The target is dethiobiotin synthetase from Cyanobacteriota.

Target sequence: MDFDTAHQFLLQQTLSSTDDQRETFIACLRRGKPPLPGQVTSLILALKVLDDGLKDEPVLDRTLLKALLVLIDDSTHLYRQGVAEGVFWPPLLADDLTRLRQSARTIMTGQTN

Starting antibody Fv, numbered sequentially along each chain: VH: QVQLVQSGAEVKKPGSSVKVSCKASGYTISSYTIHWVRQAPGQGLEWIGWIYLLRDNTEYNEKFKGKATITADESTNTAYMELSSLRSEDTAVYYCARLSEGRALGYWGQGTLVTVSS VL: DIQMTQSPSTLSASVGDRVTITCRSSQSVTDAFGEKFLEWYQQKPGKAPKLLIYKASSLQSGVPARFSGSGSGTEFTLTISSLQPDDFATYYCFQSFSSPGTFGQGTKVEVK

Predicted starting complex, target first:
């Protein structure tokens, strides 16, 4: 997965309209449904590719920041909302959201070795 | 003053179907999940599934897929569960329940006895 | 499916006794955010279940303070500190962590 593909995939899974993208990662969570098989794994991979490509960048694009905030804030909110409304999430979803949140935070903070 | 009132007891023959109703009052039925739970005579509780009308989402225990169909009608503030191809082992009390504060099943209907006999 | 096993299946007790019911799950019902998806219900013959405890240890409004819940991971306990006549009933644990939600087999608390 190259950088441009990872970037487009991240934006598609987090920022796309529900009308056109009913089965994206965030659309699934909004409907109280688990992400599709492979979505979380592909998002983790995409975030790794983006982190590597942005490691020395002093500024981040605003659209990228919106997508990262969806993974950090909106995904956790939708999970908790579903729990409060009686949704039975997959057992490992909370762990997956934590991994996505950590990866997104790493990109935003510009962590260096 | 949330209240769930279920339809009356039913006696059915094997192979037929039954539709149990659960009329809500004190809130709008689309705002919370409605769960269905059964209890066979002398047995424990068994979760069937739920509907969340606001999000157009329904989930079933795999054991009851093809047997139970859960629906709701916002205009009458009523949830329904239909059981198809009834057999004697479907004899049970069927409950509807709604979430309370803390996301647990704090509001229950009175139960509907469905008896399947030849 | 997550299996929920209660012990004991039946318990004979007298008014004033301390009663302890254990519920064990086949896997953790606590998520990575620390939320415990474990509830306790009381049921009397001919009646719908009544919620007692949610989130493993939170007491439902209107439930007497003699009821308490504890536990984490795979082992949970319902305690009645001093049994009252109104407490003779069947008690069920329930997990809502993973679909399908599952109940324990029940613990009947009956007069000694």
């Amino acid at each position: 997965m190259d950088f441009d593909t990872a970037h487009q995939f991240l934006l598609q899974q987090t920022l796309s309209s529900t009308d056109d993208q009913r089965e994206t990662f965030i659309a699934c969570l909004r409907r109280g449904k688990p992400p599709l098989p492979g979505q979380v794994t592909s998002l983790i991979l995409a975030l790794k590719v983006l982190d590597d490509g942005l490691k020395d960048e002093p500024v981040l694009d605003r659209t990228l920041l919106k997508a990262l905030l969806v993974l950090i804030d909106d995904s956790t909110h939708l999970y908790r909302q579903g729990v409060a409304e009686g949704v039975f999430w997959p057992p490992l979803l909370a762990d997956d959201l934590t991994r996505l949140r950590q990866s997104a935070r790493t990109i935003m903070t510009g962590q260096t070795n | 003053q949330v209240q769930l009132v279920q339809s009356g007891a039913e006696v059915k023959k094997p192979g037929s179907s039954v539709k149990v109703s659960c009329k809500a009052s004190g809130y709008t039925i689309s705002s919370y999940t409605i769960h269905w739970v059964r209890q066979a005579p002398g047995q424990g509780l068994e979760w069937i599934g739920w509907i969340y009308l606001l999000r157009d989402n329904t989930e079933y225990n795999e054991k009851f897929k093809g047997k139970a169909t859960i629906t709701a009608d916002e205009s009458t503030n009523t949830a329904y569960m239909e059981l198809s191809s009834l057999r004697s082992e479907d004899t049970a009390v069927y409950y509807c329940a709604r979430l309370s504060e803390g996301r647990a099943l704090g509001y229950w209907g009175q139960g509907t006895l469905v008896t399947v006999s030849s | 499916d997550i299996q929920m096993t209660q012990s004991p299946s039946t318990l004979s007790a007298s008014v004033g006794d301390r009663v302890t019911i254990t519920c064990r799950s086949s896997q953790s019902v606590t998520d990575a955010f620390g939320e415990k998806f474990l509830e306790w219900y009381q049921q009397k013959p001919g009646k719908a279940p009544k919620l007692l405890i949610y989130k493993a240890s939170s007491l439902q409004s209107g439930v007497p303070a003699r009821f308490s819940g504890s536990g984490s991971g795979t082992e949970f306990t319902l305690t009645i500190s001093s049994l009252q006549p109104d407490d003779f009933a069947t008690y069920y644990c329930f997990q809502s962590f993973s679909s399908p939600g599952t109940f324990g087999q029940g613990t009947k608390v009956e007069v000694k």

All structures and binding effects described here are computed predictions, not measurements.

Problem: The first step is light-chain Phe33Leu, in CDR-L1. How does it compare with the starting design?

Solution: The mutation is predicted to weaken binding. Phe33 lies against target Thr76, Tyr79 and Ala94, whereas the leucine variant cannot be placed reliably on the target. Leucine is also hydrophobic, so this helical patch probably needs the broad, flat ring. Phe33 stays.

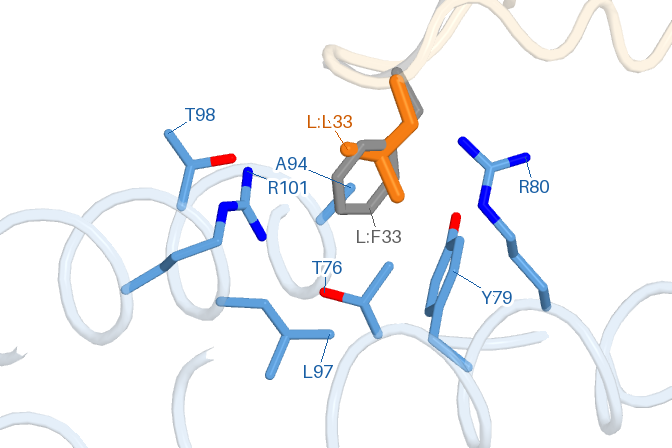
Light-chain Phe33Leu near target Thr76, Tyr79 and Ala94, with the old side chain gray, the new one orange and target residues blue. Throughout, dashed lines are the polar contacts of just the one model drawn; some don't hold up in repeat predictions, and the text doesn't count them.

Problem: What does light-chain Phe37Leu do in the same loop?

Solution: Predicted affinity falls. Phe37 rests on target Val83, and with leucine no dependable complex emerges. The shorter side chain may not reach the valine as well. The starting design is retained.

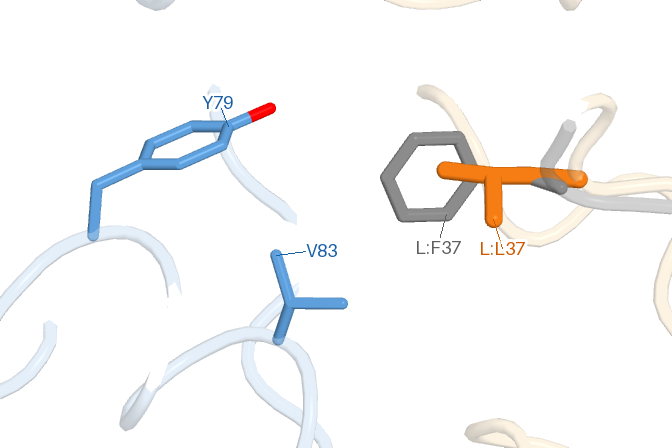
Light-chain Phe37Leu beside target Tyr79 and Val83.

Problem: How does heavy-chain Tyr52His in CDR-H2 fare together with light-chain Ser98Ala in CDR-L3?

Solution: The pair ranks better and is carried forward. His52 preserves tyrosine's hydrogen bond to target Glu85 but not its packing. Ser98 sits against target Pro91, while Ala98 only grazes Pro91 and Phe88. Heavy-chain Thr33 gains a backbone-to-backbone hydrogen bond with Glu85, and heavy-chain Asn57 stops packing against target Lys33. The smaller ring may let the backbones settle together, but neither mutation can be credited alone.

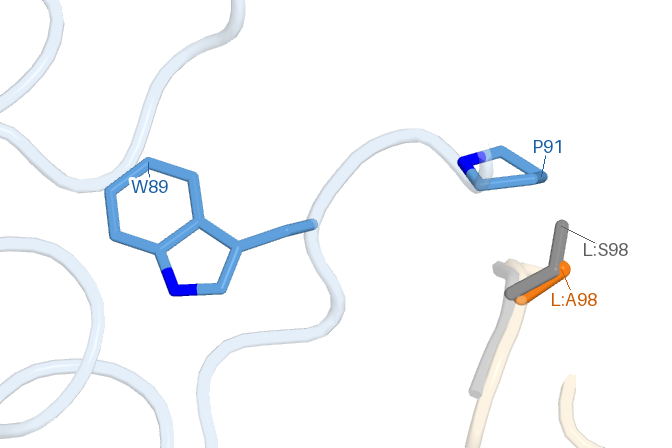
Light-chain Ser98Ala near target Trp89 and Pro91.

Problem: What follows from heavy-chain Asn57Leu, in CDR-H2?

Solution: This step is predicted to boost binding greatly, and it gives the best design so far. Asn57 hydrogen-bonds to the backbone of target Arg31 and Gly32, and Leu57 packs against those residues instead. Heavy-chain Arg55 gains a hydrogen bond to the Arg31 backbone, while heavy-chain Thr33 loses one to the backbone of target Glu85. Leucine plausibly supplies a snug nonpolar cover and leaves the polar bonding to Arg55.

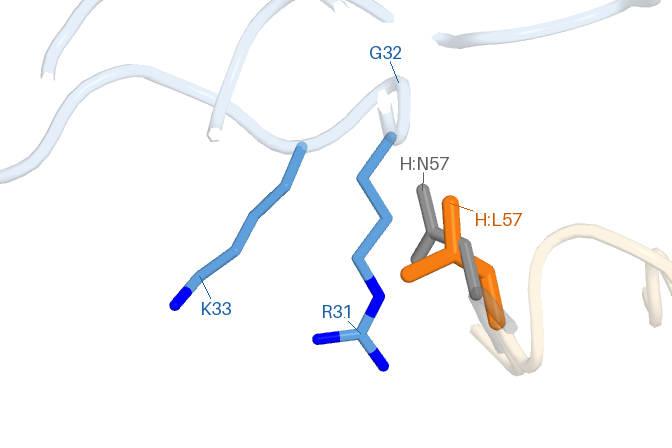
Heavy-chain Asn57Leu beside target Arg31, Gly32 and Lys33.

Problem: What happens when heavy-chain Asp56Gln in CDR-H2 accompanies light-chain Phe33Arg?

Solution: Predicted affinity falls sharply, so both are dropped. Asp56 hydrogen-bonds through its backbone to target Arg31, and Phe33 covers target Thr76, Tyr79 and Ala94. The variant has no trustworthy pose. Losing the ring fits the earlier leucine result, though removing a negative charge near Arg31 may also matter.

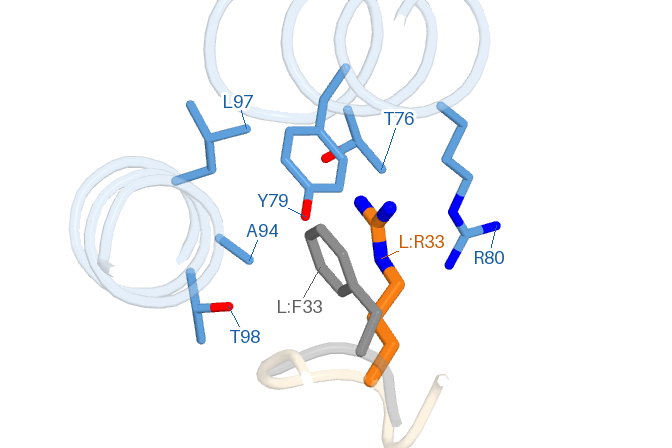
Light-chain Phe33Arg, laid onto the earlier design's pose, near target Thr76, Tyr79 and Ala94.

Problem: How do heavy-chain Arg55Ile (CDR-H2), heavy-chain Arg103Gly (CDR-H3) and light-chain Gly101Leu (CDR-L3) work together?

Solution: The variant ranks far worse and is discarded. Arg55 forms a salt bridge with target Glu85 and hydrogen-bonds to the backbone of target Arg30 and Arg31. Arg103 bonds to the backbone of target Val83 and Val87 and packs against Val83, Gly86 and Phe88, which Gly101 just brushes. No clear binding mode survives. Isoleucine and glycine lack side-chain hydrogen-bond donors, a likely cause, although leucine could also crowd Phe88.

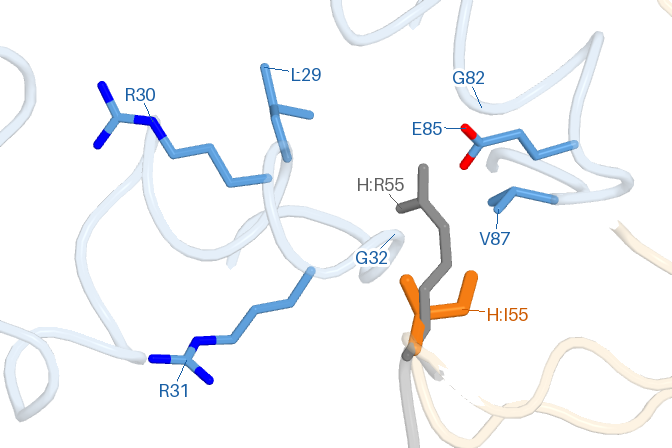
Heavy-chain Arg55Ile near target Arg30, Arg31 and Glu85.

Problem: What is the effect of heavy-chain Arg103Phe with light-chain Ser99Val, in CDR-L3?

Solution: Together they are predicted to diminish binding severely, and neither is kept. Phe103 retains only the packing against target Val83, losing arginine's hydrogen bonds. Val99 touches target Phe88 as serine does. Light-chain Phe94 gains contact with Phe88, while light-chain Asp31 stops packing against target Tyr79. The missing hydrogen bonds are the likelier explanation, but this step cannot separate the mutations.

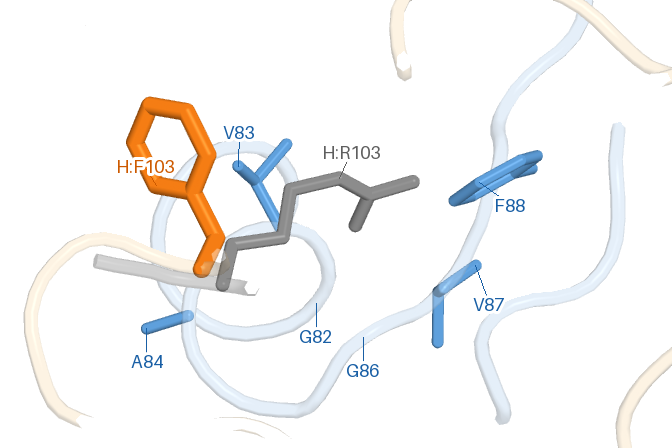
Heavy-chain Arg103Phe near target Val83, Gly86, Val87 and Phe88.

Problem: How does a design with heavy-chain Leu57Ile, heavy-chain Leu99Phe (CDR-H3) and light-chain Gly101Phe compare?

Solution: It ranks much worse than the best design so far, which stands. Leu57 covers target Arg31 and Gly32, Leu99 lies against target Glu85 and Gly86, and Gly101 skims target Phe88. The mutant's placement is uncertain. The new rings may be too bulky, or isoleucine may branch too near the backbone.

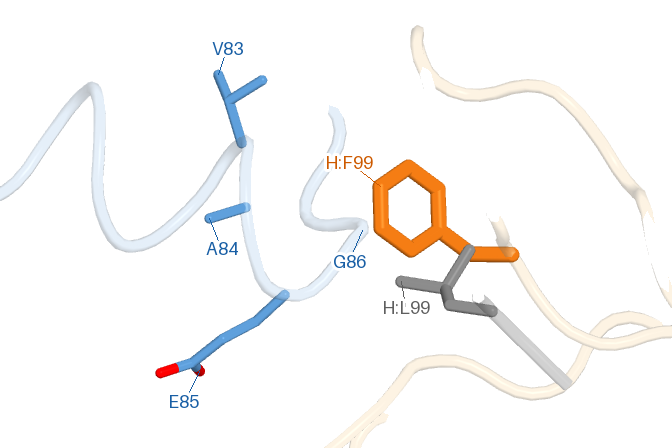
Heavy-chain Leu99Phe beside target Glu85 and Gly86.

Problem: What comes of pairing heavy-chain Arg55His with heavy-chain Arg103Leu?

Solution: The pair is predicted to weaken binding greatly and is set aside. No convincing pose replaces the arginines' bonds to target Glu85 and the nearby backbone. Histidine, short and mostly neutral, is probably a poor salt-bridge partner, and leucine's side chain cannot hydrogen-bond. Either change could be responsible.

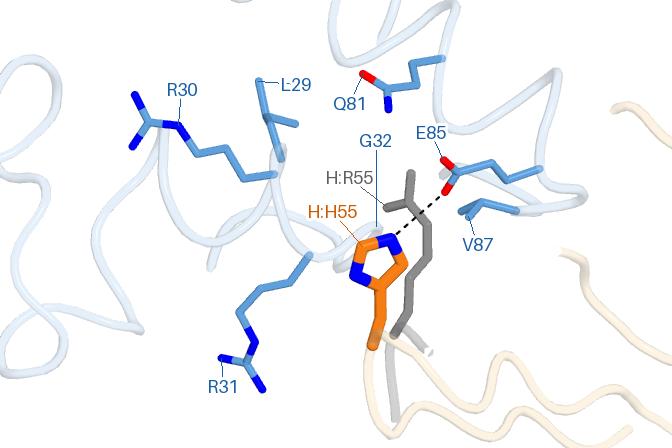
Heavy-chain Arg55His near target Arg30, Arg31 and Glu85.

Problem: What does heavy-chain Arg103Trp do by itself?

Solution: Predicted affinity falls steeply, so arginine remains. Trp103 makes only glancing contact with target Val83, giving up the bonds to the Val83 and Val87 backbone and the packing against Gly86 and Phe88. Tryptophan has a hydrogen-bond donor, but its large, rigid ring apparently cannot bring it into position.

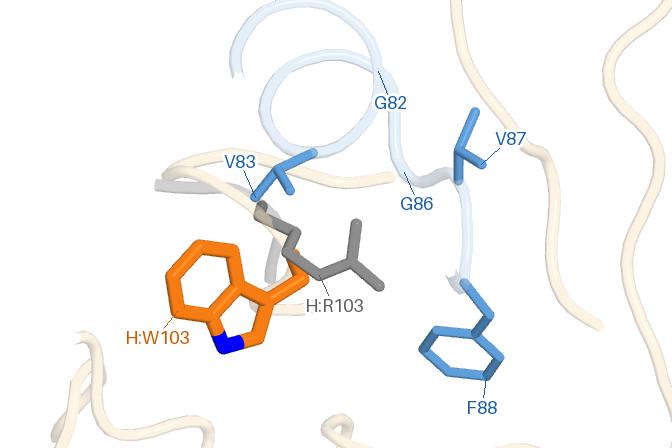
Heavy-chain Arg103Trp near target Val83, Val87 and Phe88.

Problem: How do heavy-chain Ser30Gly (CDR-H1), light-chain Asp31Asn (CDR-L1) and light-chain Gly101Ala fare together?

Solution: They are predicted to strengthen binding, and all are carried forward. Heavy-chain position 30 has no lasting target contact before or after. Asn31 keeps aspartate's hydrogen bond to target Tyr79 and its contact with Ala94, but no longer packs against Tyr79. Ala101 now rests on target Phe88, as does heavy-chain Glu59. Light-chain Ser99 loses its packing against Phe88, and heavy-chain Arg103 its packing against target Gly86. Alanine's methyl may fill a gap too small for leucine or phenylalanine, though no variant isolates it.

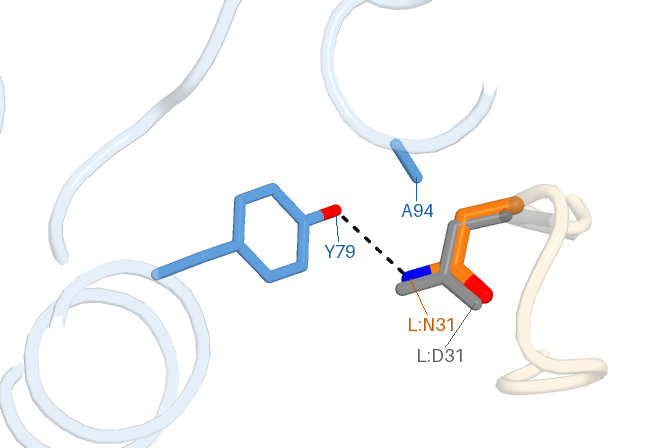
Light-chain Asp31Asn beside target Tyr79 and Ala94.

Problem: What is the effect of heavy-chain Arg55Trp alone?

Solution: It is predicted to diminish binding drastically and is not adopted. Arg55 bridges target Glu85 and the Arg30 and Arg31 backbone while packing against Arg31 and Val87. With tryptophan, the complex cannot be modelled with confidence. Consistent with the isoleucine and histidine variants, this site seems to need a long, positively charged donor.

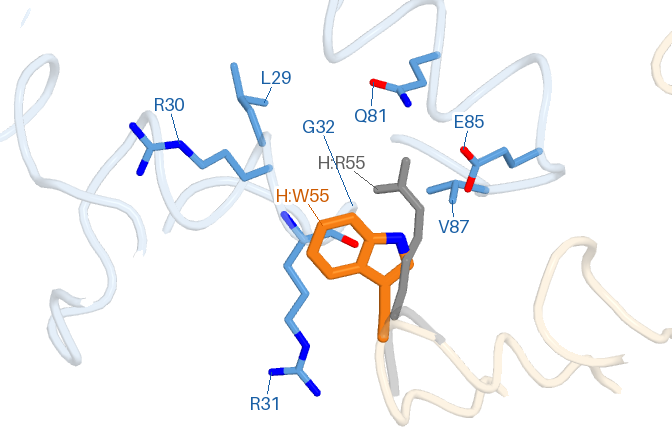
Heavy-chain Arg55Trp, laid onto the earlier design's pose, near target Arg30, Arg31, Glu85 and Val87.

Problem: How does heavy-chain Arg103His compare?

Solution: Predicted affinity is essentially unchanged, and the best design so far keeps its arginine. His103 preserves the hydrogen bond to the backbone of target Val87 and the packing against Phe88, trading contact with Val83 for Gly86. Heavy-chain Leu99 loses its contact with Gly86. Phenylalanine and tryptophan both lack the Val87 bond, suggesting that a well-placed donor matters more here than charge.

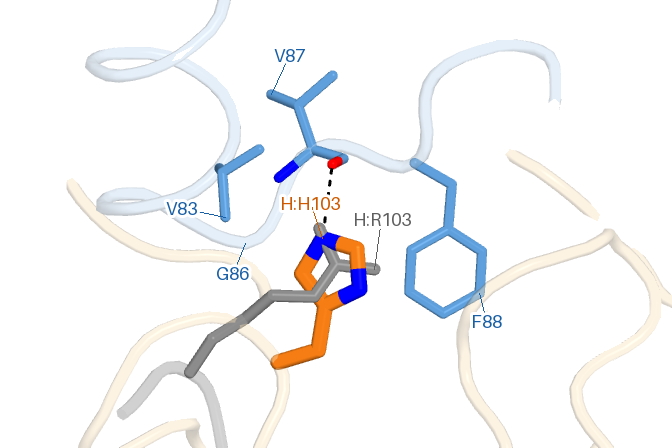
Heavy-chain Arg103His near target Val83, Gly86, Val87 and Phe88.

Problem: What results from heavy-chain Arg103Leu with light-chain Phe33Thr?

Solution: The combination ranks far worse and is not retained. No reliable pose is found. Leucine cannot supply arginine's bond to the backbone of target Val87, and threonine is probably too small to span target Thr76, Tyr79 and Ala94. Both explanations fit earlier steps, but their shares are unknown.

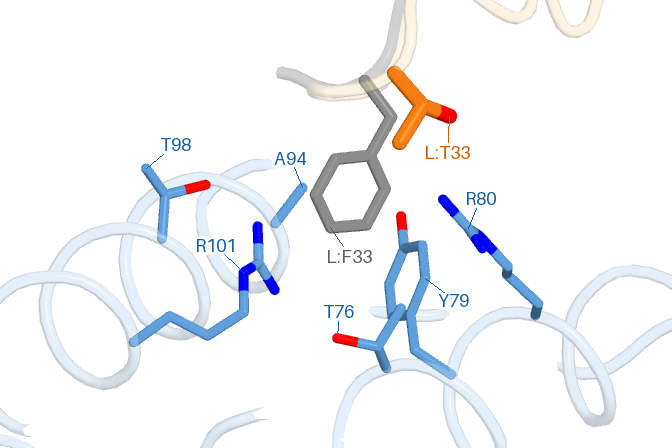
Light-chain Phe33Thr near target Thr76, Tyr79 and Ala94.

The best design overall carries heavy-chain Ser30Gly, Tyr52His and Asn57Leu with light-chain Asp31Asn, Ser98Ala and Gly101Ala. It ranks far better than the start, and its interface is modelled with confidence.

Final sequence: VH: QVQLVQSGAEVKKPGSSVKVSCKASGYTIGSYTIHWVRQAPGQGLEWIGWIHLLRDLTEYNEKFKGKATITADESTNTAYMELSSLRSEDTAVYYCARLSEGRALGYWGQGTLVTVSS VL: DIQMTQSPSTLSASVGDRVTITCRSSQSVTNAFGEKFLEWYQQKPGKAPKLLIYKASSLQSGVPARFSGSGSGTEFTLTISSLQPDDFATYYCFQSFASPATFGQGTKVEVK

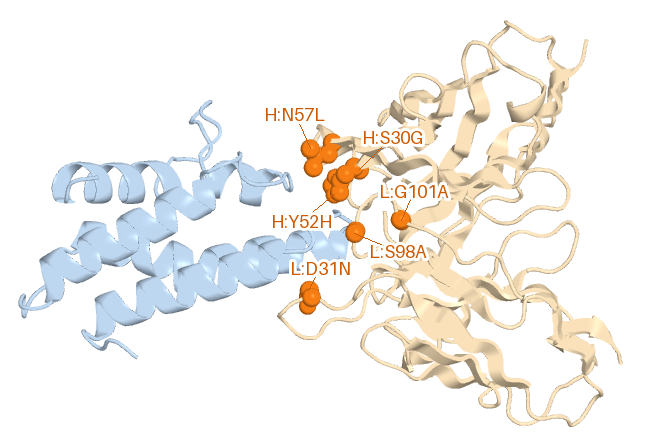
The whole final complex, with the target pale blue, the binder pale orange and side chains that differ from the start as orange spheres.

The predictions favor a binder that grips the target's Glu85 to Phe88 stretch and its Arg30 to Gly32 turn. On the heavy chain, they favor arginine at 55 to link those sites, leucine at 57 to cover the turn, and a hydrogen-bond partner for Glu85 at 52. Heavy-chain position 103 suits a donor that reaches the Val87 backbone, either arginine or histidine.

On the light chain, they favor phenylalanine at 33 against target Thr76, Tyr79 and Ala94, and at 37 against target Val83. Target Phe88 is cradled by heavy-chain His35, Trp47 and Trp50, with a small alanine at light-chain 101 fitting alongside.

The predictions argue against replacing heavy-chain Arg55, putting nonpolar or oversized side chains at heavy-chain 103, or giving up either CDR-L1 phenylalanine. Added bulk at heavy-chain 99 or light-chain 101 also looks unfavorable, though that evidence comes only from combined mutations.